Scientist: The surface this nanobody covers, on a DUF6916 domain-containing protein from Flavobacterium, pairs a loop rich in acidic residues with a largely hydrophobic patch.

The target sequence is: MDITLLSVNNFNSLLNTIFVIKISEEVQLDAELISATEFNSYSPLERTPFSLVFRTQQKDEYYEQGIFTVIHPQEGNLELFLTPLGFDEVGMKYEAVFS

The starting nanobody is: QVQLVESGGGLVQAGGSLRLSCAASGLTFDDYTMAWFRRAPGKEREFVAAIIWGWGNEYYADSVKGRFTISRDHAKNTVSLQMNSLRPEDTAVYYCAASNMRRGGRLESEEKYDYWGQGTRVTVSA

Predicted structure:
Amino acid sequence: MDITLLSVNNFNSLLNTIFVIKISEEVQLDAELISATEFNSYSPLERTPFSLVFRTQQKDEYYEQGIFTVIHPQEGNLELFLTPLGFDEVGMKYEAVFS
Amino acid sequence: QVQLVESGGGLVQAGGSLRLSCAASGLTFDDYTMAWFRRAPGKEREFVAAIIWGWGNEYYADSVKGRFTISRDHAKNTVSLQMNSLRPEDTAVYYCAASNMRRGGRLESEEKYDYWGQGTRVTVSA
């Protein structure tokens, strides 16, 4: 799937649903999509930048930023650059930014 | 050059308290996970506590949870370990360790941490 064609609207209905982040062929993590948020934009002819936050149940470990396959329940796989944001009471949060 | 220097060790009776400090040079704590490990006589080094400075998350080994508190001091560029209700089994050399927080891994694993202090001795007498 070409991520340059996506907008926040592709994800609004998927808030609070479970995705899978593939770390490797043998390791994958369930992750809840907990936010989808647009940034301000100055160009009405370009896609408005937005971010997604996925939250895993990791409590005492996390993975460094990188490109991971994120499995969409209905749309297939996405290759997303994910950056760790910190733990909350549930687990580690990871952000993908679409610009 | 990154250097970590521990201080605050000493002799204390069971039930007492000590506060350890770790001063760092050559790094800005904002980008680091800071941890305390300890090595008791005749044993392997084990995890005690960690703080991910930029995110403020704290993590504790089960054996010290509720008794020990890790904290940070931005003004002094130090990390501290407040140790309360000390027991003889807390006797050990305590080490400060650091890893860039962008480097993932298990917080309790020695291999996550790139920088280590020389340690400070804590002895808890019965």

How do they meet?

Colleague: The structures and binding effects here are all computed, and would take experiments to confirm. Numbering runs sequentially along each chain, without an antibody scheme. In the binder's CDR2, W55 lies against target Y62, P84, L85, G86 and M92, while I52 and N57 rest on target F87. CDR3 uses its backbone to hydrogen-bond to target D60 and Y62.

Scientist: Let's compare each variant with the incumbent, the best design so far. L107Y changes a CDR3 leucine that rests against target D60 and shares a backbone hydrogen bond with it. Which way does affinity move?

Colleague: Sharply downward, by prediction. No reliable bound arrangement emerges, perhaps because the larger ring cannot fit while the backbones stay paired.

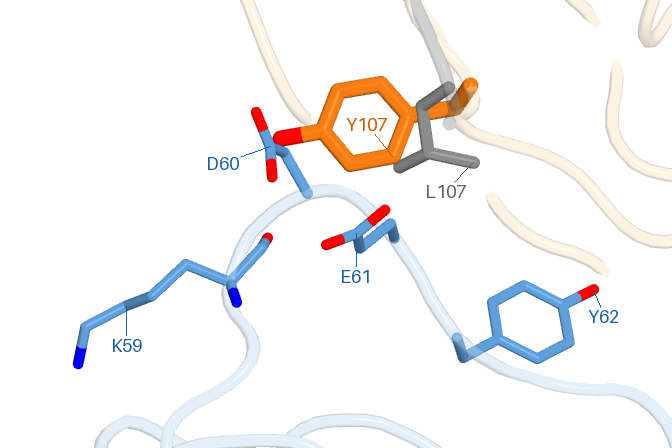
L107Y overlaid on the earlier design's pose, with the old side chain gray, the new one orange, and target K59, D60, E61 and Y62 blue. Throughout, dashed lines are the polar contacts of just the one model drawn; the text goes by what most predictions agree on, which may be fewer bonds.

Scientist: Y59E replaces a CDR2 tyrosine that leans on target D60. How does it rank against the incumbent?

Colleague: About level in predicted binding, so the incumbent stays. The glutamate only grazes target K59 and D60, suggesting that the tyrosine's contact is dispensable.

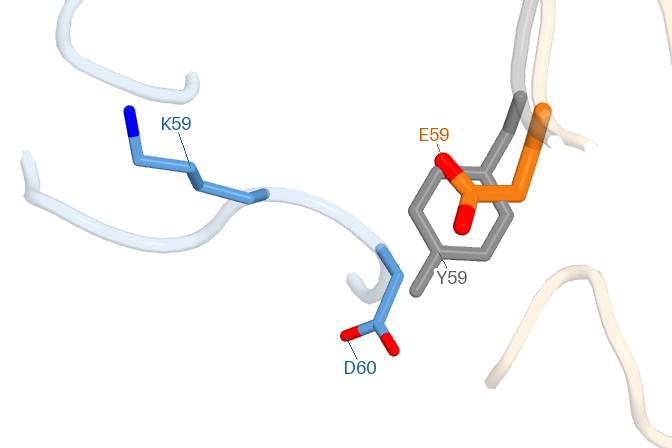
Y59E beside target K59 and D60.

Scientist: G105K/E108R changes two CDR3 residues. The glycine hydrogen-bonds backbone to backbone with target Y62, and the glutamate sits near the like-charged target D60. Is it an upgrade?

Colleague: No, a large predicted downgrade, with no dependable placement on the target. Positive charges look suited to an acidic loop, but losing the glycine may distort CDR3. The pair leaves the blame unassigned.

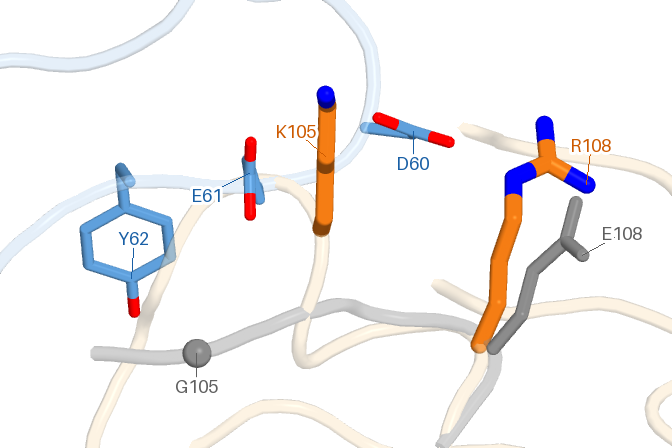
G105K/E108R overlaid on the earlier pose, with target D60, E61 and Y62.

Scientist: In I52R/R103K, the CDR2 isoleucine touches target F87, and the CDR3 arginine's backbone bonds to target Y62. A gain or a loss?

Colleague: A heavy predicted loss, and the binding geometry becomes uncertain. Placing a charge against a phenyl ring in a hydrophobic contact could be costly, though the lysine may contribute too.

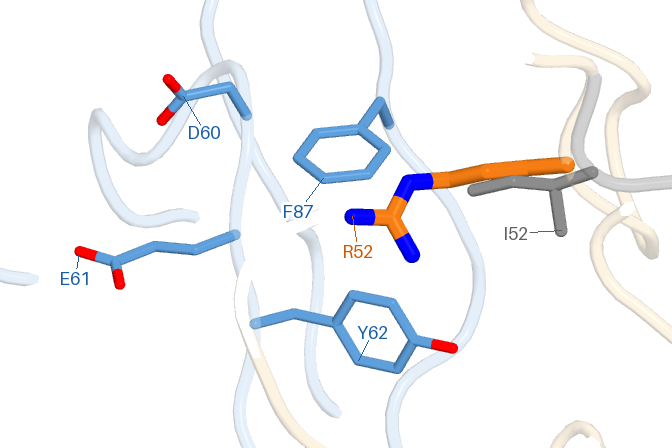
I52R overlaid on the earlier pose, with target D60, E61, Y62 and F87.

Scientist: M34I changes a CDR1 methionine with no steady target contact. Does it sacrifice binding strength?

Colleague: No, predicted strength improves, and this becomes the incumbent. The isoleucine makes no lasting contact either, so contacts don't explain the gain. It might improve the nanobody's internal packing.

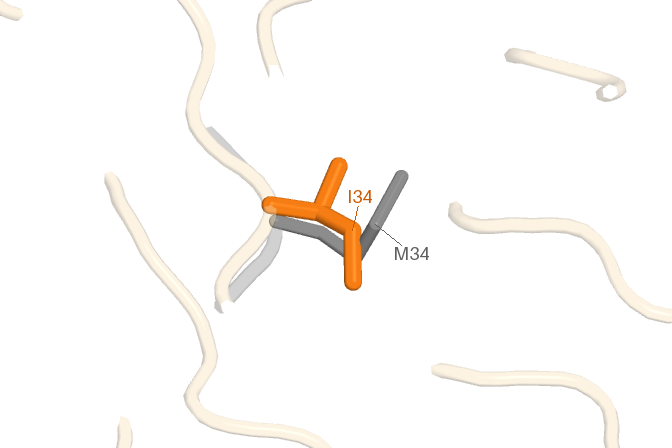
M34I, with no target residue near enough to draw.

Scientist: G54R/E58T alters two CDR2 residues, neither consistently touching the target. Stronger or weaker?

Colleague: Much weaker, as modelled, with no convincing docking. The old contacts offer no explanation. The glycine may allow a turn that positions binder W55, but this variant doesn't isolate it.

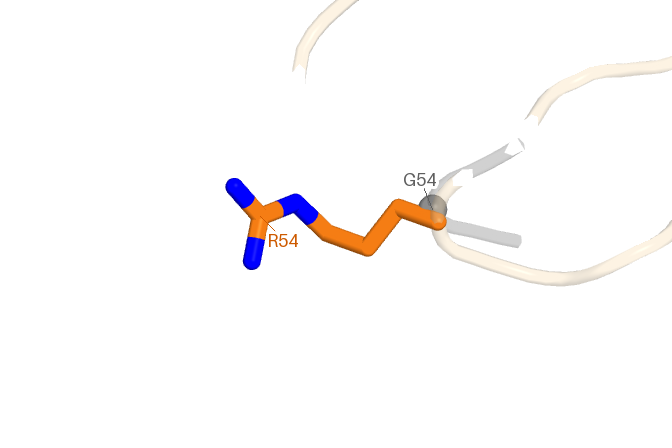
G54R overlaid on the earlier pose, with no target residue near enough to draw.

Scientist: G104K/E108M replaces a CDR3 glycine that brushes target Y62, Y63 and E64, plus the glutamate near target D60. Where does affinity go?

Colleague: It is expected to drop steeply, and the new contacts can't be trusted. Removing a repulsive charge ought to help, so I suspect the loop needs its glycine, though methionine could also fit poorly.

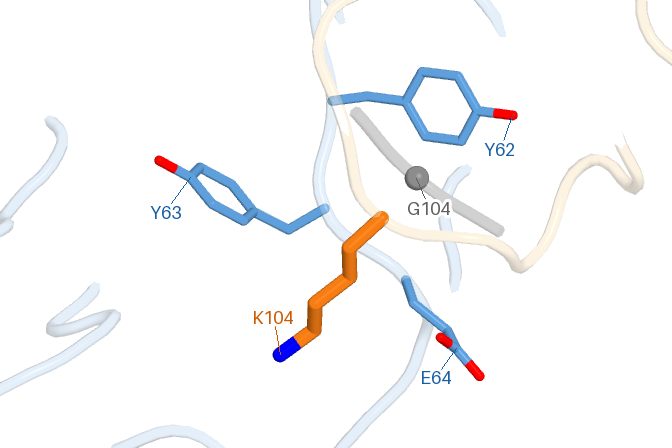
G104K overlaid on the earlier pose, with target Y62, Y63 and E64.

Scientist: G105H changes only the glycine paired with the backbone of target Y62. Where does it rank?

Colleague: Far below the incumbent in predicted binding, without a well-defined complex. Replacing this glycine is enough to do the damage, probably because a side chain crowds the pairing or restricts the loop's shape.

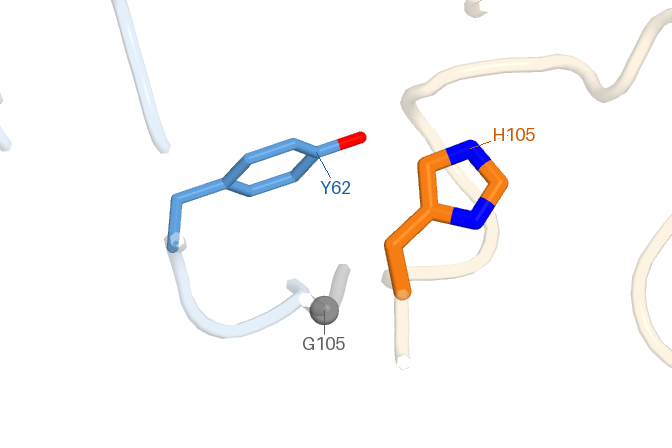
G105H beside target Y62.

Scientist: E108S puts serine in place of the CDR3 glutamate near target D60. Is that an upgrade?

Colleague: Yes, a predicted upgrade, and it joins M34I in the incumbent. Serine hardly touches target D60, so the likely benefit is relief from repulsion between two carboxylates.

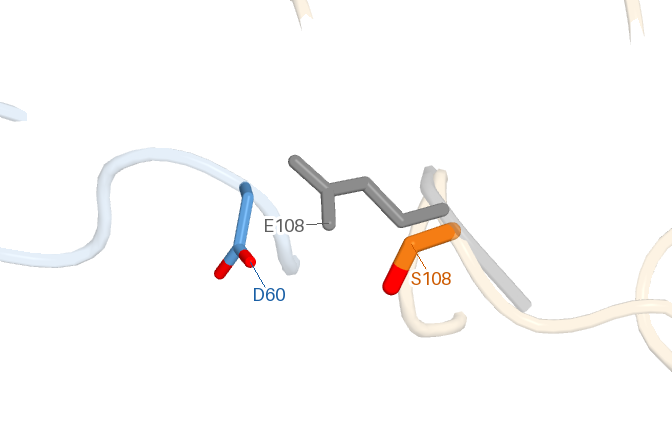
E108S beside target D60.

Scientist: Take L107Y on this incumbent, where the leucine still lies against target D60 and bonds to its backbone. Gain or loss?

Colleague: Again a large computed loss, with no settled binding position. Having a small, neutral serine next door evidently doesn't make tyrosine acceptable.

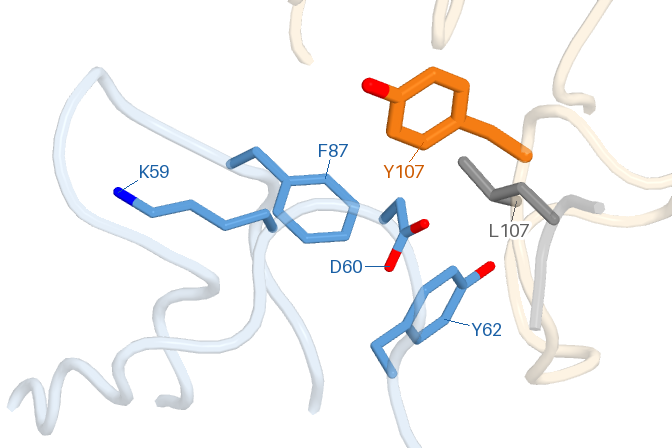
L107Y among target K59, D60, Y62 and F87.

Scientist: E58T/Y59H changes the CDR2 glutamate, which has no stable target contact, and the tyrosine resting on target D60. Is any strength given up?

Colleague: No, modelled binding improves, and both changes are carried forward. Threonine has no steady contact and histidine only skims target K59 and D60. Shedding negative charge near an acidic surface may help, but neither change can be credited alone. Threonine's acceptability here also points toward G54R as the trouble in G54R/E58T.

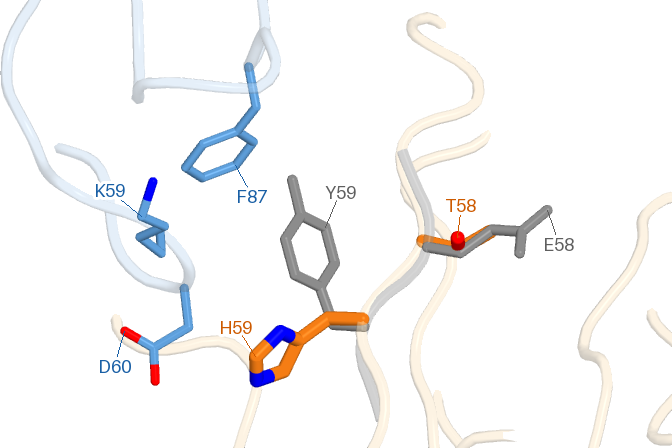
E58T/Y59H with target K59, D60 and F87.

Scientist: G105R puts arginine where the glycine bonds to target Y62's backbone. Is binding stronger or weaker?

Colleague: Far weaker in the prediction, which finds no credible bound position. Target E61 and E64 offer opposite charges nearby, but any attraction apparently can't make up for losing glycine's small size or flexibility.

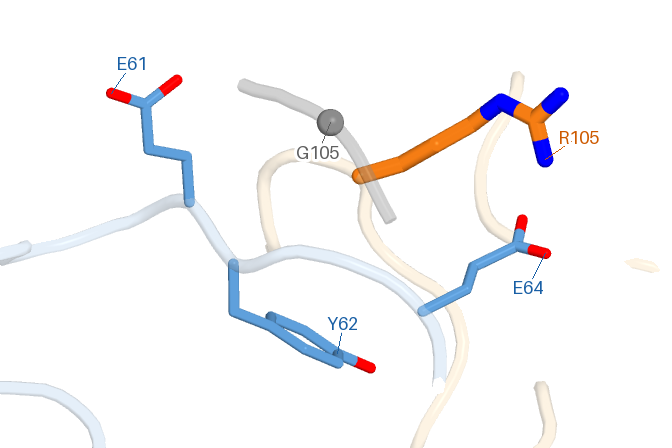
G105R with target E61, Y62 and E64.

Scientist: Consider N57W/R103W. The CDR2 asparagine nestles against target F87 and hydrogen-bonds to its backbone, while the CDR3 arginine's backbone bonds to target Y62. Which way does affinity shift?

Colleague: Far downward, by computation, leaving the interface unresolved. Two bulky indole rings may be more than the site can accommodate, and either could be responsible.

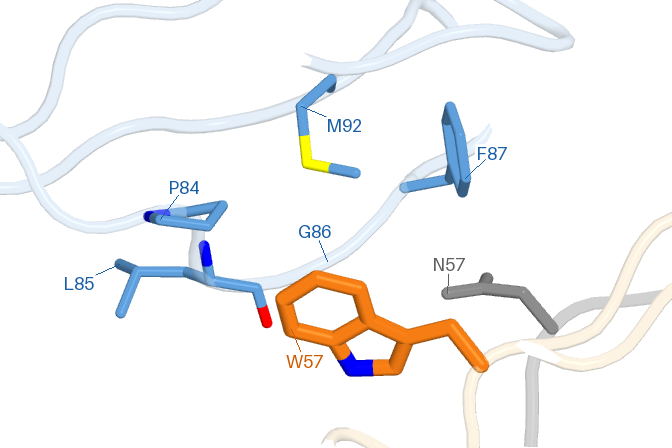
N57W with target P84, L85, G86, F87 and M92.

Scientist: N57S shortens that same asparagine at target F87. How does it compare with the incumbent?

Colleague: Roughly level in predicted binding, so asparagine stays. Serine loses the hydrogen bond and scarcely reaches target F87. Elsewhere, binder H59 gains a hydrogen bond to target D60, while binder R106 loses its salt bridge to that residue. These shifts may offset one another.

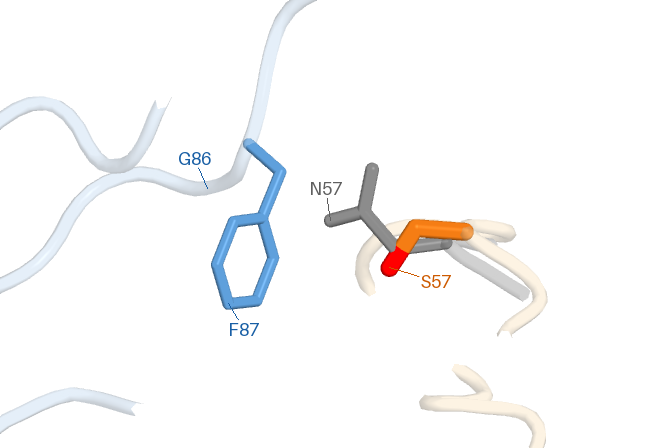
N57S beside target G86 and F87.

Scientist: G105P puts proline at the glycine paired with target Y62. Is it an upgrade?

Colleague: No, a severe predicted downgrade, with no trustworthy complex. Proline constrains the backbone and lacks an amide hydrogen to donate. Since histidine and arginine keep that hydrogen and also fare badly, the common cause is probably shape or space.

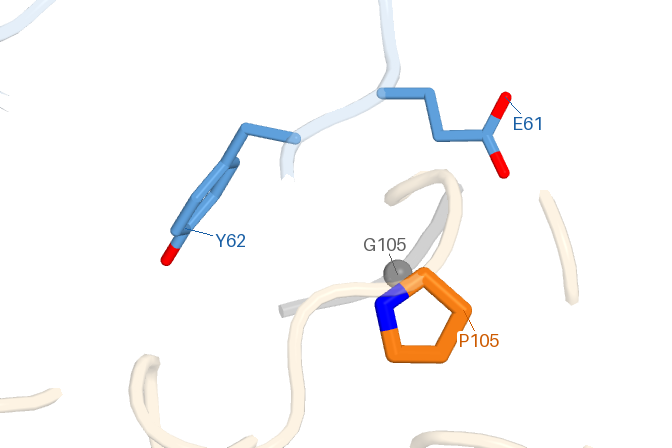
G105P overlaid on the earlier pose, with target E61 and Y62.

Scientist: R106S/L107F replaces the CDR3 arginine, which now forms salt bridges with target D60 and E61 and lies along E61, and the leucine that touches and backbone-bonds to target D60. A gain or a loss?

Colleague: A large predicted loss. Phenylalanine keeps the backbone bond and contacts target D60, Y62 and F87, but serine only brushes the two acids. Lost salt bridges may outweigh the added packing, although the tyrosine variants suggest that the ring itself could be a burden.

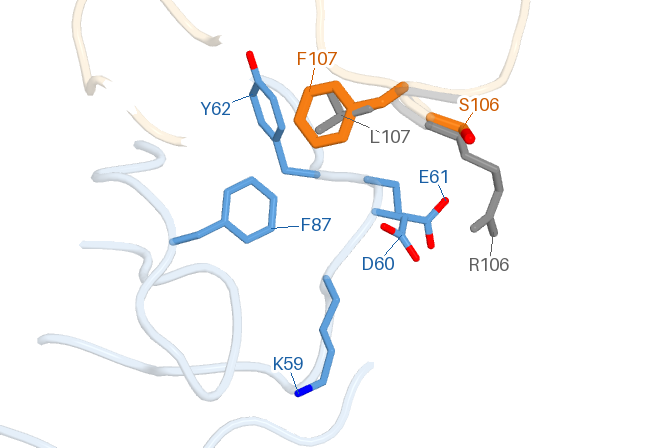
R106S/L107F with target K59, D60, E61, Y62 and F87.

Scientist: Which design ranks highest overall?

Colleague: The one carrying M34I/E58T/Y59H/E108S. It is predicted to bind far better than the start, with a confidently modelled interface.

Its sequence is: QVQLVESGGGLVQAGGSLRLSCAASGLTFDDYTIAWFRRAPGKEREFVAAIIWGWGNTHYADSVKGRFTISRDHAKNTVSLQMNSLRPEDTAVYYCAASNMRRGGRLSSEEKYDYWGQGTRVTVSA

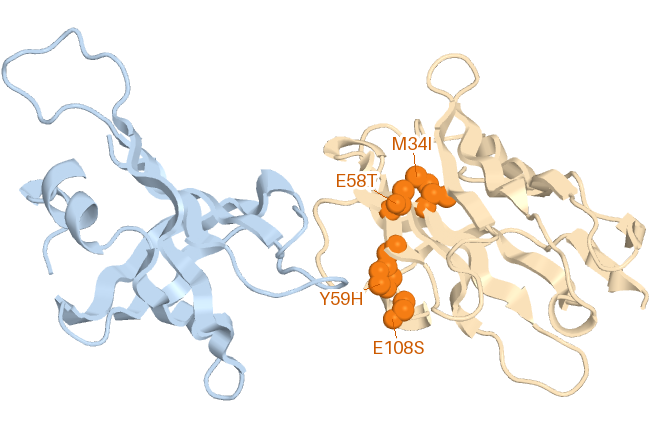
The whole final complex, with the target pale blue, the binder pale orange, and the side chains that differ from the start as orange spheres.

Scientist: So what does this target want from a binder?

Colleague: The predictions favor hydrophobic contact from CDR2 and close backbone contact from CDR3. Binder W55 covers the hydrophobic patch and bonds to target L85's backbone, though no variant tests it. Binder I52 supplies a nonpolar side chain against target F87, and position 57 accepts a small polar one, asparagine or serine.

In CDR3, the backbones of M101, R103 and G105 hold target Y62. The favored residues are glycine at 105, arginine at 106 facing the target's acids, leucine at 107, and a small neutral serine at 108. Outside the main contacts, the predictions prefer binder I34 and the T58 and H59 pair.

They argue most directly against replacing binder G105, putting tyrosine at 107, or leaving glutamate at 108. Arginine at 52 or 54, lysine at 104, tryptophan at 57 or 103, and serine at 106 also warrant caution, though each appears only alongside another change.